# Shaping an antibody interface on ribosomal protein uL29

The target was uL29, a protein of the large ribosomal subunit, here from Chloroflexota. Its binding site was mostly helical, with an exposed cluster of phenylalanines flanked by charged residues and a short loop.

Target sequence: MRAKEVREMSLEKAEETLEDAREAFFKLRFQFATGQLPDTSKLRTARREIARIATVVREMERAQEVSK

Starting antibody Fv: VH: EVQLVQSGAEVKKPGESLKISCKGSGYSFTYVIIGWVRQMPGEGLEWLGIIETPGSYKKYSPSFQGQVTISVDKSINTAYLHWSSLKASDTAMYFCARFPFIDEGDEVEAVGYDPWGQGTLVTVSS VL: EIQMTQSPSTLSASVGDRVTITCRASQSVGSYLAWYQQKPGKAPKLLIYKASSLHSGVPSRFSASGSGTEFTLTISGLQPDDFATYYCQQLLGSGSAFGQGTKVEIK

Modelled complex:
């Protein structure tokens, strides 16, 4: 998911999206740690996606604080 | 420090229900894997199953499927092991344990169960 | 599923001895294996993870090796604190089976 797509959400929806990505990442980590996921590229992709979404959520939080 | 504290010893009769608890401190149960292990008197360790948060995914040992229920209440960092109808053969020590990961760079390693709860002795007799 | 078999079931030894415990899997578990120490009335304690990595706080007299189907735990220079029961556990595919245990007793 691209940062532009996240910025088009409400803050609440963006926060839900971040939580969904964290849940998916936890499941991937468990699969990898137990030999059920041979390809590490999925871990790297998921980690980078979480970081991207989290950055946008923080930007949206700061913007909301300034506007009020 | 991460700790798991289990509920106290239980003495029950066959046919009664029981729910024992395993409460975590020092971290949140939002993203955790909790396993349950049985040890019958004088015997070895038997894996009962796990519960994975956040999605409440469960996996049971085939030997225990349908005999017990594993659950979690994330709001109070507590995992449970539940019998609807106890049998004398359920007499044992029951441990909970966390299954952590080591996450270094692009690799994730299973550590095994650490920490363990102190155990809950369940005695089922007429 | 995957069964774990330990040998010996019981081992008598003296302080200072080198002891070796073997764990065999019914099919390959790669390096997805842990070792635990348990004393009577106590919870198990993690010693080794990923077949050979020493867990934090575990004395260096403990070492382990193996991959696939055969694994060993070695205690070099047995100490009084080491008289306990030792378990291996496979962790492939969510983890499950423990070995039956090896009791290390004072001779």

Numbering runs sequentially along each chain, not by an antibody scheme. All structures and reported effects came from computational prediction, not measurement. Each candidate was built on the best design so far, the incumbent, and compared with it.

## CDR-H3 and the VL loops

The first candidate carried VL Y32M, replacing a tyrosine that lay against target Ala33, Thr34 and Gly35. Compared with the incumbent, the computed outcome was negative for binding. No reliable pose emerged, but a flexible methionine may have covered this shallow patch less well than a flat ring.

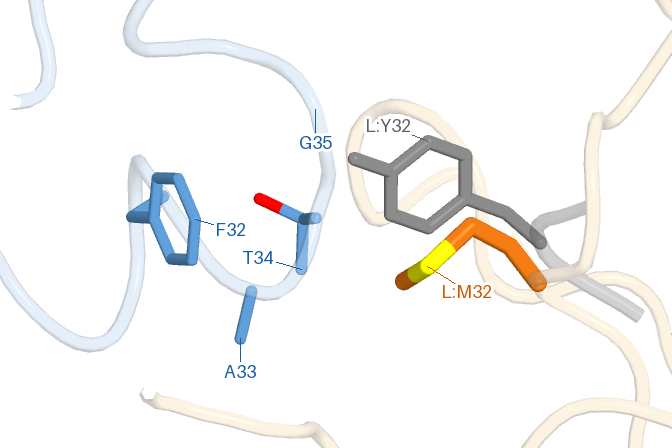
VL Y32M near target Ala33, Thr34 and Gly35, with the old side chain gray, the new one orange and target residues blue. Throughout, dashed lines are the polar contacts of just the one model drawn; the text goes by what most predictions agree on, which may be fewer bonds.

Next came VH G105Q with VL S94V. The glycine's backbone had hydrogen-bonded to target Arg47, and the serine had touched target Phe30. This variant was predicted to bind less tightly than the incumbent. Its placement was uncertain, and neither swap could be blamed individually.

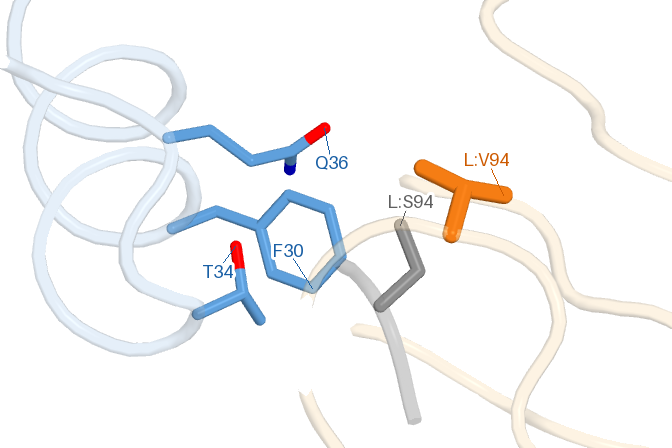
VL S94V with target Phe30, Thr34 and Gln36.

VH A110F put a large ring where an alanine had met target Ala33. The model indicated impaired binding and offered no dependable pose. Such a close approach between small residues probably left little spare room.

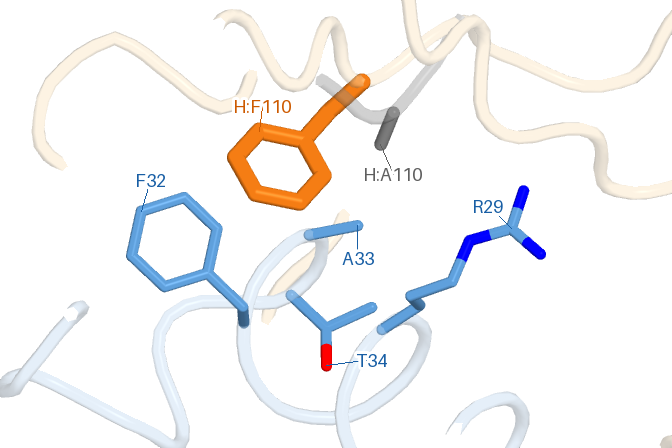
VH A110F, overlaid on the earlier pose, with target Arg29, Phe32, Ala33 and Thr34.

VL L91S replaced a leucine that only grazed target Thr34. The variant probably bound worse, according to the prediction, and its pose was unresolved. So faint a contact did not explain the loss.

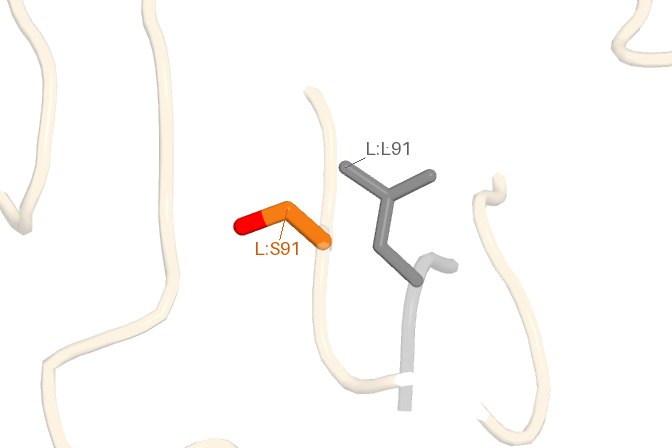
VL L91S, with no target residue close enough to draw.

VH V108E introduced an acid where valine had nestled against target Arg29 and Phe32. The computed effect on binding was negative, with no trustworthy structure. Despite the nearby arginine, this spot may have needed a nonpolar group against the phenylalanine ring and the arginine's hydrocarbon stem.

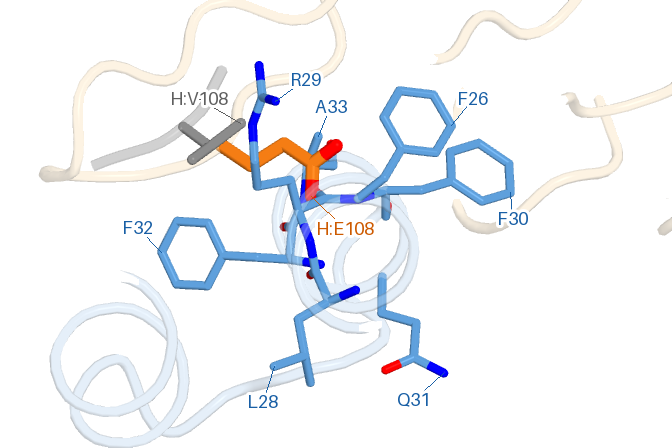
VH V108E, overlaid on the earlier pose, with target residues including Arg29 and Phe32.

Another candidate combined VH D103S and VH A110V. The aspartate had formed salt bridges with target Arg29 and Arg47, while the alanine had touched target Ala33. The pair was expected to bind less tightly than the incumbent and could not be placed with confidence. Lost charge pairing, crowding at VH 110, or both could have been responsible.

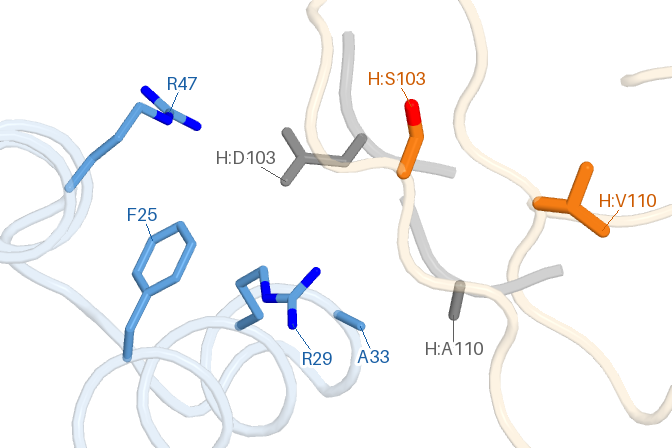
VH D103S and A110V with target Phe25, Arg29, Ala33 and Arg47.

VH F99L changed a ring that had rested on target Phe30 and Thr34. Modelling pointed to impaired binding, without a settled pose. Leucine kept the hydrophobic character, so the ring's reach or flat shape probably mattered.

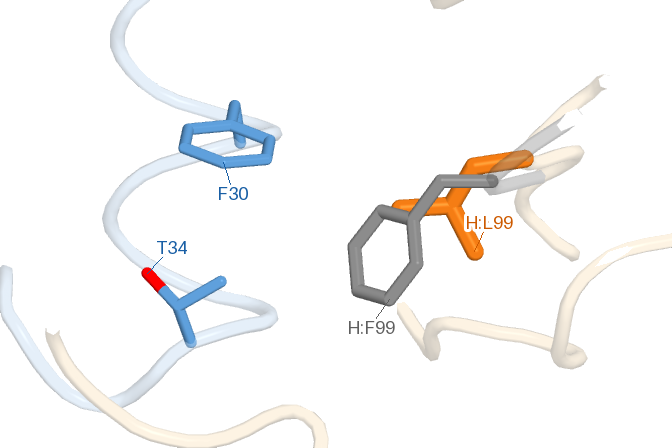
VH F99L with target Phe30 and Thr34.

## CDR-H1, CDR-H2 and the base of CDR-L3

VH G55N added a side chain at a position with no consistent target contact. The prediction was that it probably bound about equally well. The asparagine brushed target Glu23 and Lys27, and neighboring VH Pro54 gained contact with target Phe26. These additions apparently counted for little, and the incumbent stayed.

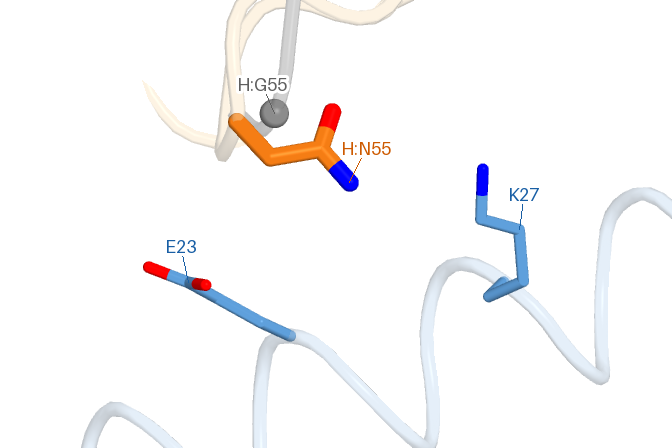
VH G55N with target Glu23 and Lys27.

VH T30P likewise replaced a residue with no lasting hold on the target. Against the incumbent, it was computed to be unfavorable for binding. No convincing pose was found, and contacts offered no explanation, though proline might have distorted the CDR-H1 backbone.

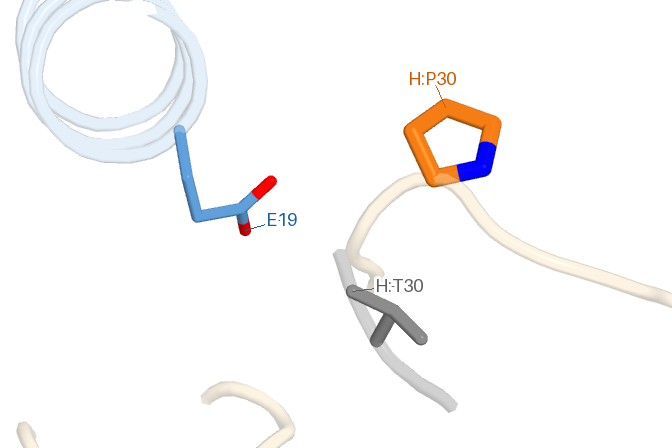
VH T30P, overlaid on the earlier pose, with target Glu19.

VH Y31N shortened a tyrosine that hydrogen-bonded to target Glu19 and lay across target Arg22, Glu23 and Phe26. Predicted binding was less tight than the incumbent's, and the geometry was unclear. Asparagine can hydrogen-bond too, but it probably lacked the length and surface to span this stretch of helix.

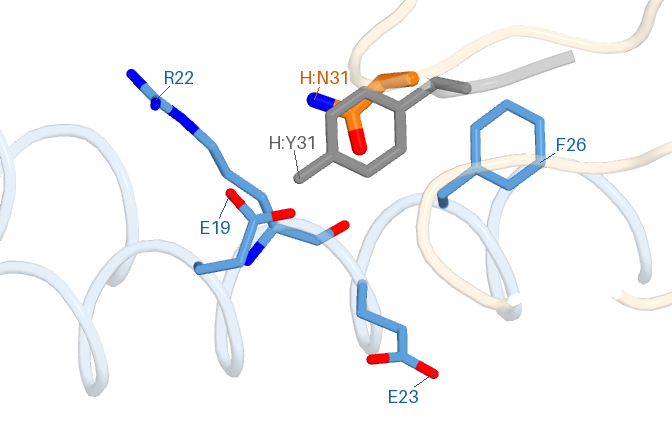
VH Y31N with target Glu19, Arg22, Glu23 and Phe26.

VL L91D returned to the leucine that skimmed target Thr34. The model again reported impaired binding and no firm pose. With both serine and aspartate faring poorly, the leucine may have supported the antibody's own loops through hydrophobic packing.

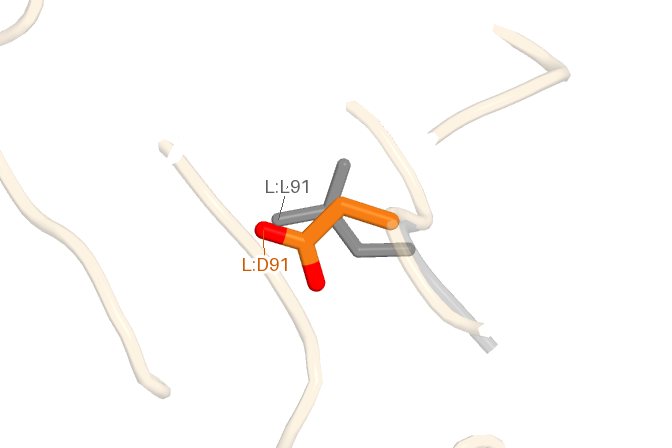
VL L91D, overlaid on the earlier pose, with no target residue close enough to draw.

VH I33V trimmed one carbon from a side chain pressed against target Phe26 and Phe30. This variant probably bound better, by the model's estimate, and became the incumbent. Valine kept contact with both rings. Elsewhere, VH Tyr57 reached target Phe30, VH Glu107 met target Phe32, and VH Val108 touched target Leu43. The smaller side chain may have let the surrounding loops settle closer.

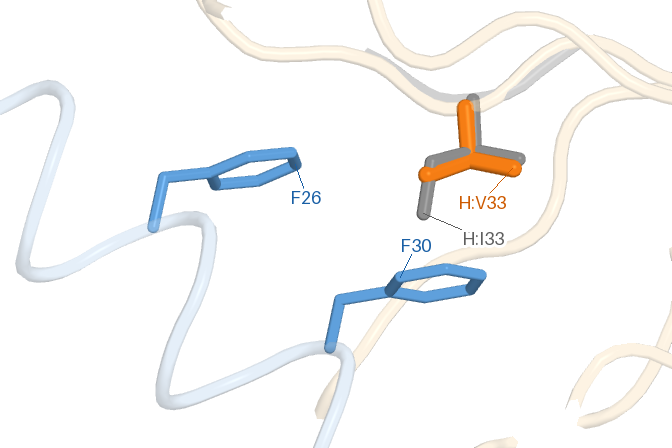
VH I33V with target Phe26 and Phe30.

## Around the rim of the site

On that I33V background, VL L92Y replaced a leucine in marginal contact with target Thr34 and Gly35. The computed outcome was positive for binding, and the swap was carried forward. Tyrosine packed against target Gly35, plausibly because glycine leaves its backbone open to a flat ring. VH Phe101 and Asp106 gained backbone hydrogen bonds to target Arg29 and Arg47, respectively. VH Asp106 also reached target Thr40, while VH Tyr57 lost touch with target Phe30.

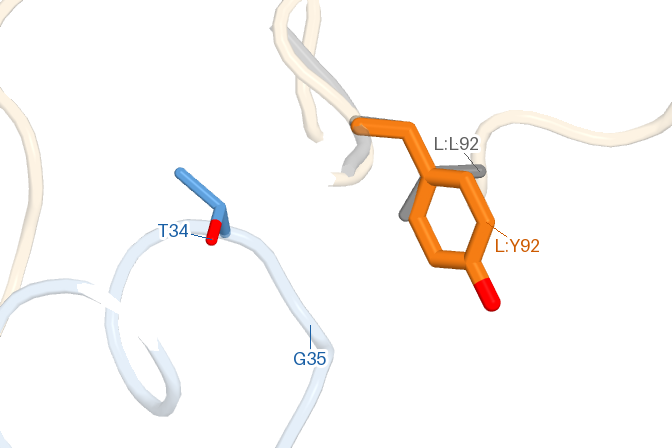
VL L92Y with target Thr34 and Gly35.

The following candidate paired VH E52L with VH Y57E. In the incumbent, the glutamate leaned on target Phe26 and the tyrosine had no persistent contact. The pair was predicted to bind more tightly and became the new incumbent.

VH Leu52 covered target Phe26 and Phe30, and VH Glu57 formed a salt bridge with target Lys27. This arrangement seemed to match nonpolar surface to the rings and charge to the lysine, though neither swap was tested alone. The gain came despite losing the VH Phe101 hydrogen bond to target Arg29, the VH Asp103 salt bridge to target Arg47, and the VL Ser94 contact with target Phe30.

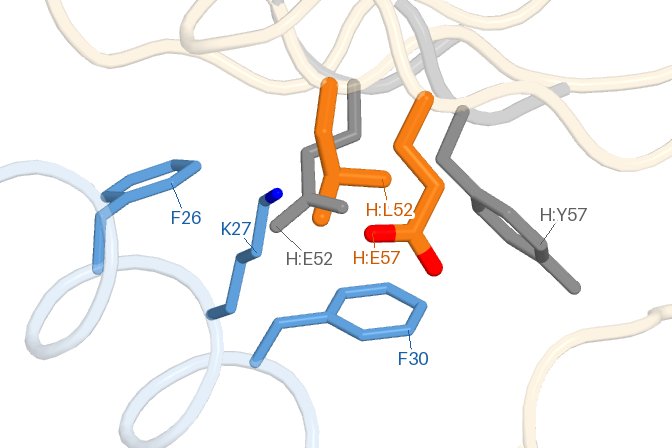
VH E52L and Y57E with target Phe26, Lys27 and Phe30.

VH E107Y replaced a glutamate that sat against target Phe32 and Thr40. The model indicated severely impaired binding, with no credible pose, and the swap was dropped. The ring may have been too bulky, or losing an acid near the target's arginines may have been costly.

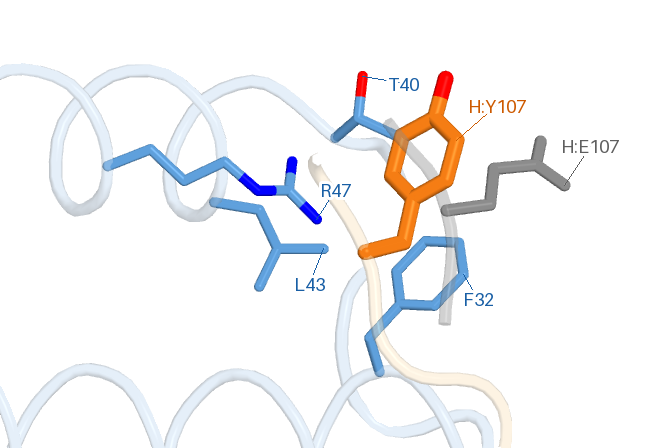
VH E107Y, overlaid on the earlier pose, with target Phe32, Thr40, Leu43 and Arg47.

## The whole interface

The best design carried VH I33V, E52L and Y57E together with VL L92Y. It was predicted to bind far better than the start, with moderate confidence in the modelled interface.

Final sequence: VH: EVQLVQSGAEVKKPGESLKISCKGSGYSFTYVVIGWVRQMPGEGLEWLGIILTPGSEKKYSPSFQGQVTISVDKSINTAYLHWSSLKASDTAMYFCARFPFIDEGDEVEAVGYDPWGQGTLVTVSS VL: EIQMTQSPSTLSASVGDRVTITCRASQSVGSYLAWYQQKPGKAPKLLIYKASSLHSGVPSRFSASGSGTEFTLTISGLQPDDFATYYCQQLYGSGSAFGQGTKVEIK

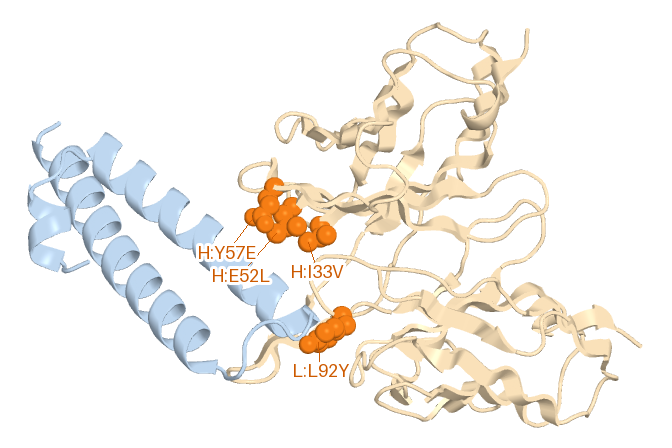
The final complex, with the target pale blue, the binder pale orange and side chains that differ from the start as orange spheres.

The predictions favored a closely fitted hydrophobic surface over target Phe26 and Phe30, with valine at VH 33, isoleucine at VH 50, leucine at VH 52, and phenylalanines at VH 99 and 101. Tyrosines suited the edges: VH 31 along the helix near target Glu19, and VL 32 and 92 by target Gly35. The VL Gly93 backbone hydrogen-bonded to target Thr34.

The favored design met the basic flanks with acids, pairing VH Glu57 with target Lys27, VH Asp103 with target Arg29, and VH Asp106 with target Arg44 and Arg47. Within CDR-H3, the predictions also preferred glutamate at VH 107, valine at VH 108 and a small alanine at VH 110.

They argued against giving up the rings at VH 31, VH 99 or VL 32, and against proline at VH 30, a polar residue at VL 91, an acid at VH 108, or a large ring at VH 110 or, above all, VH 107.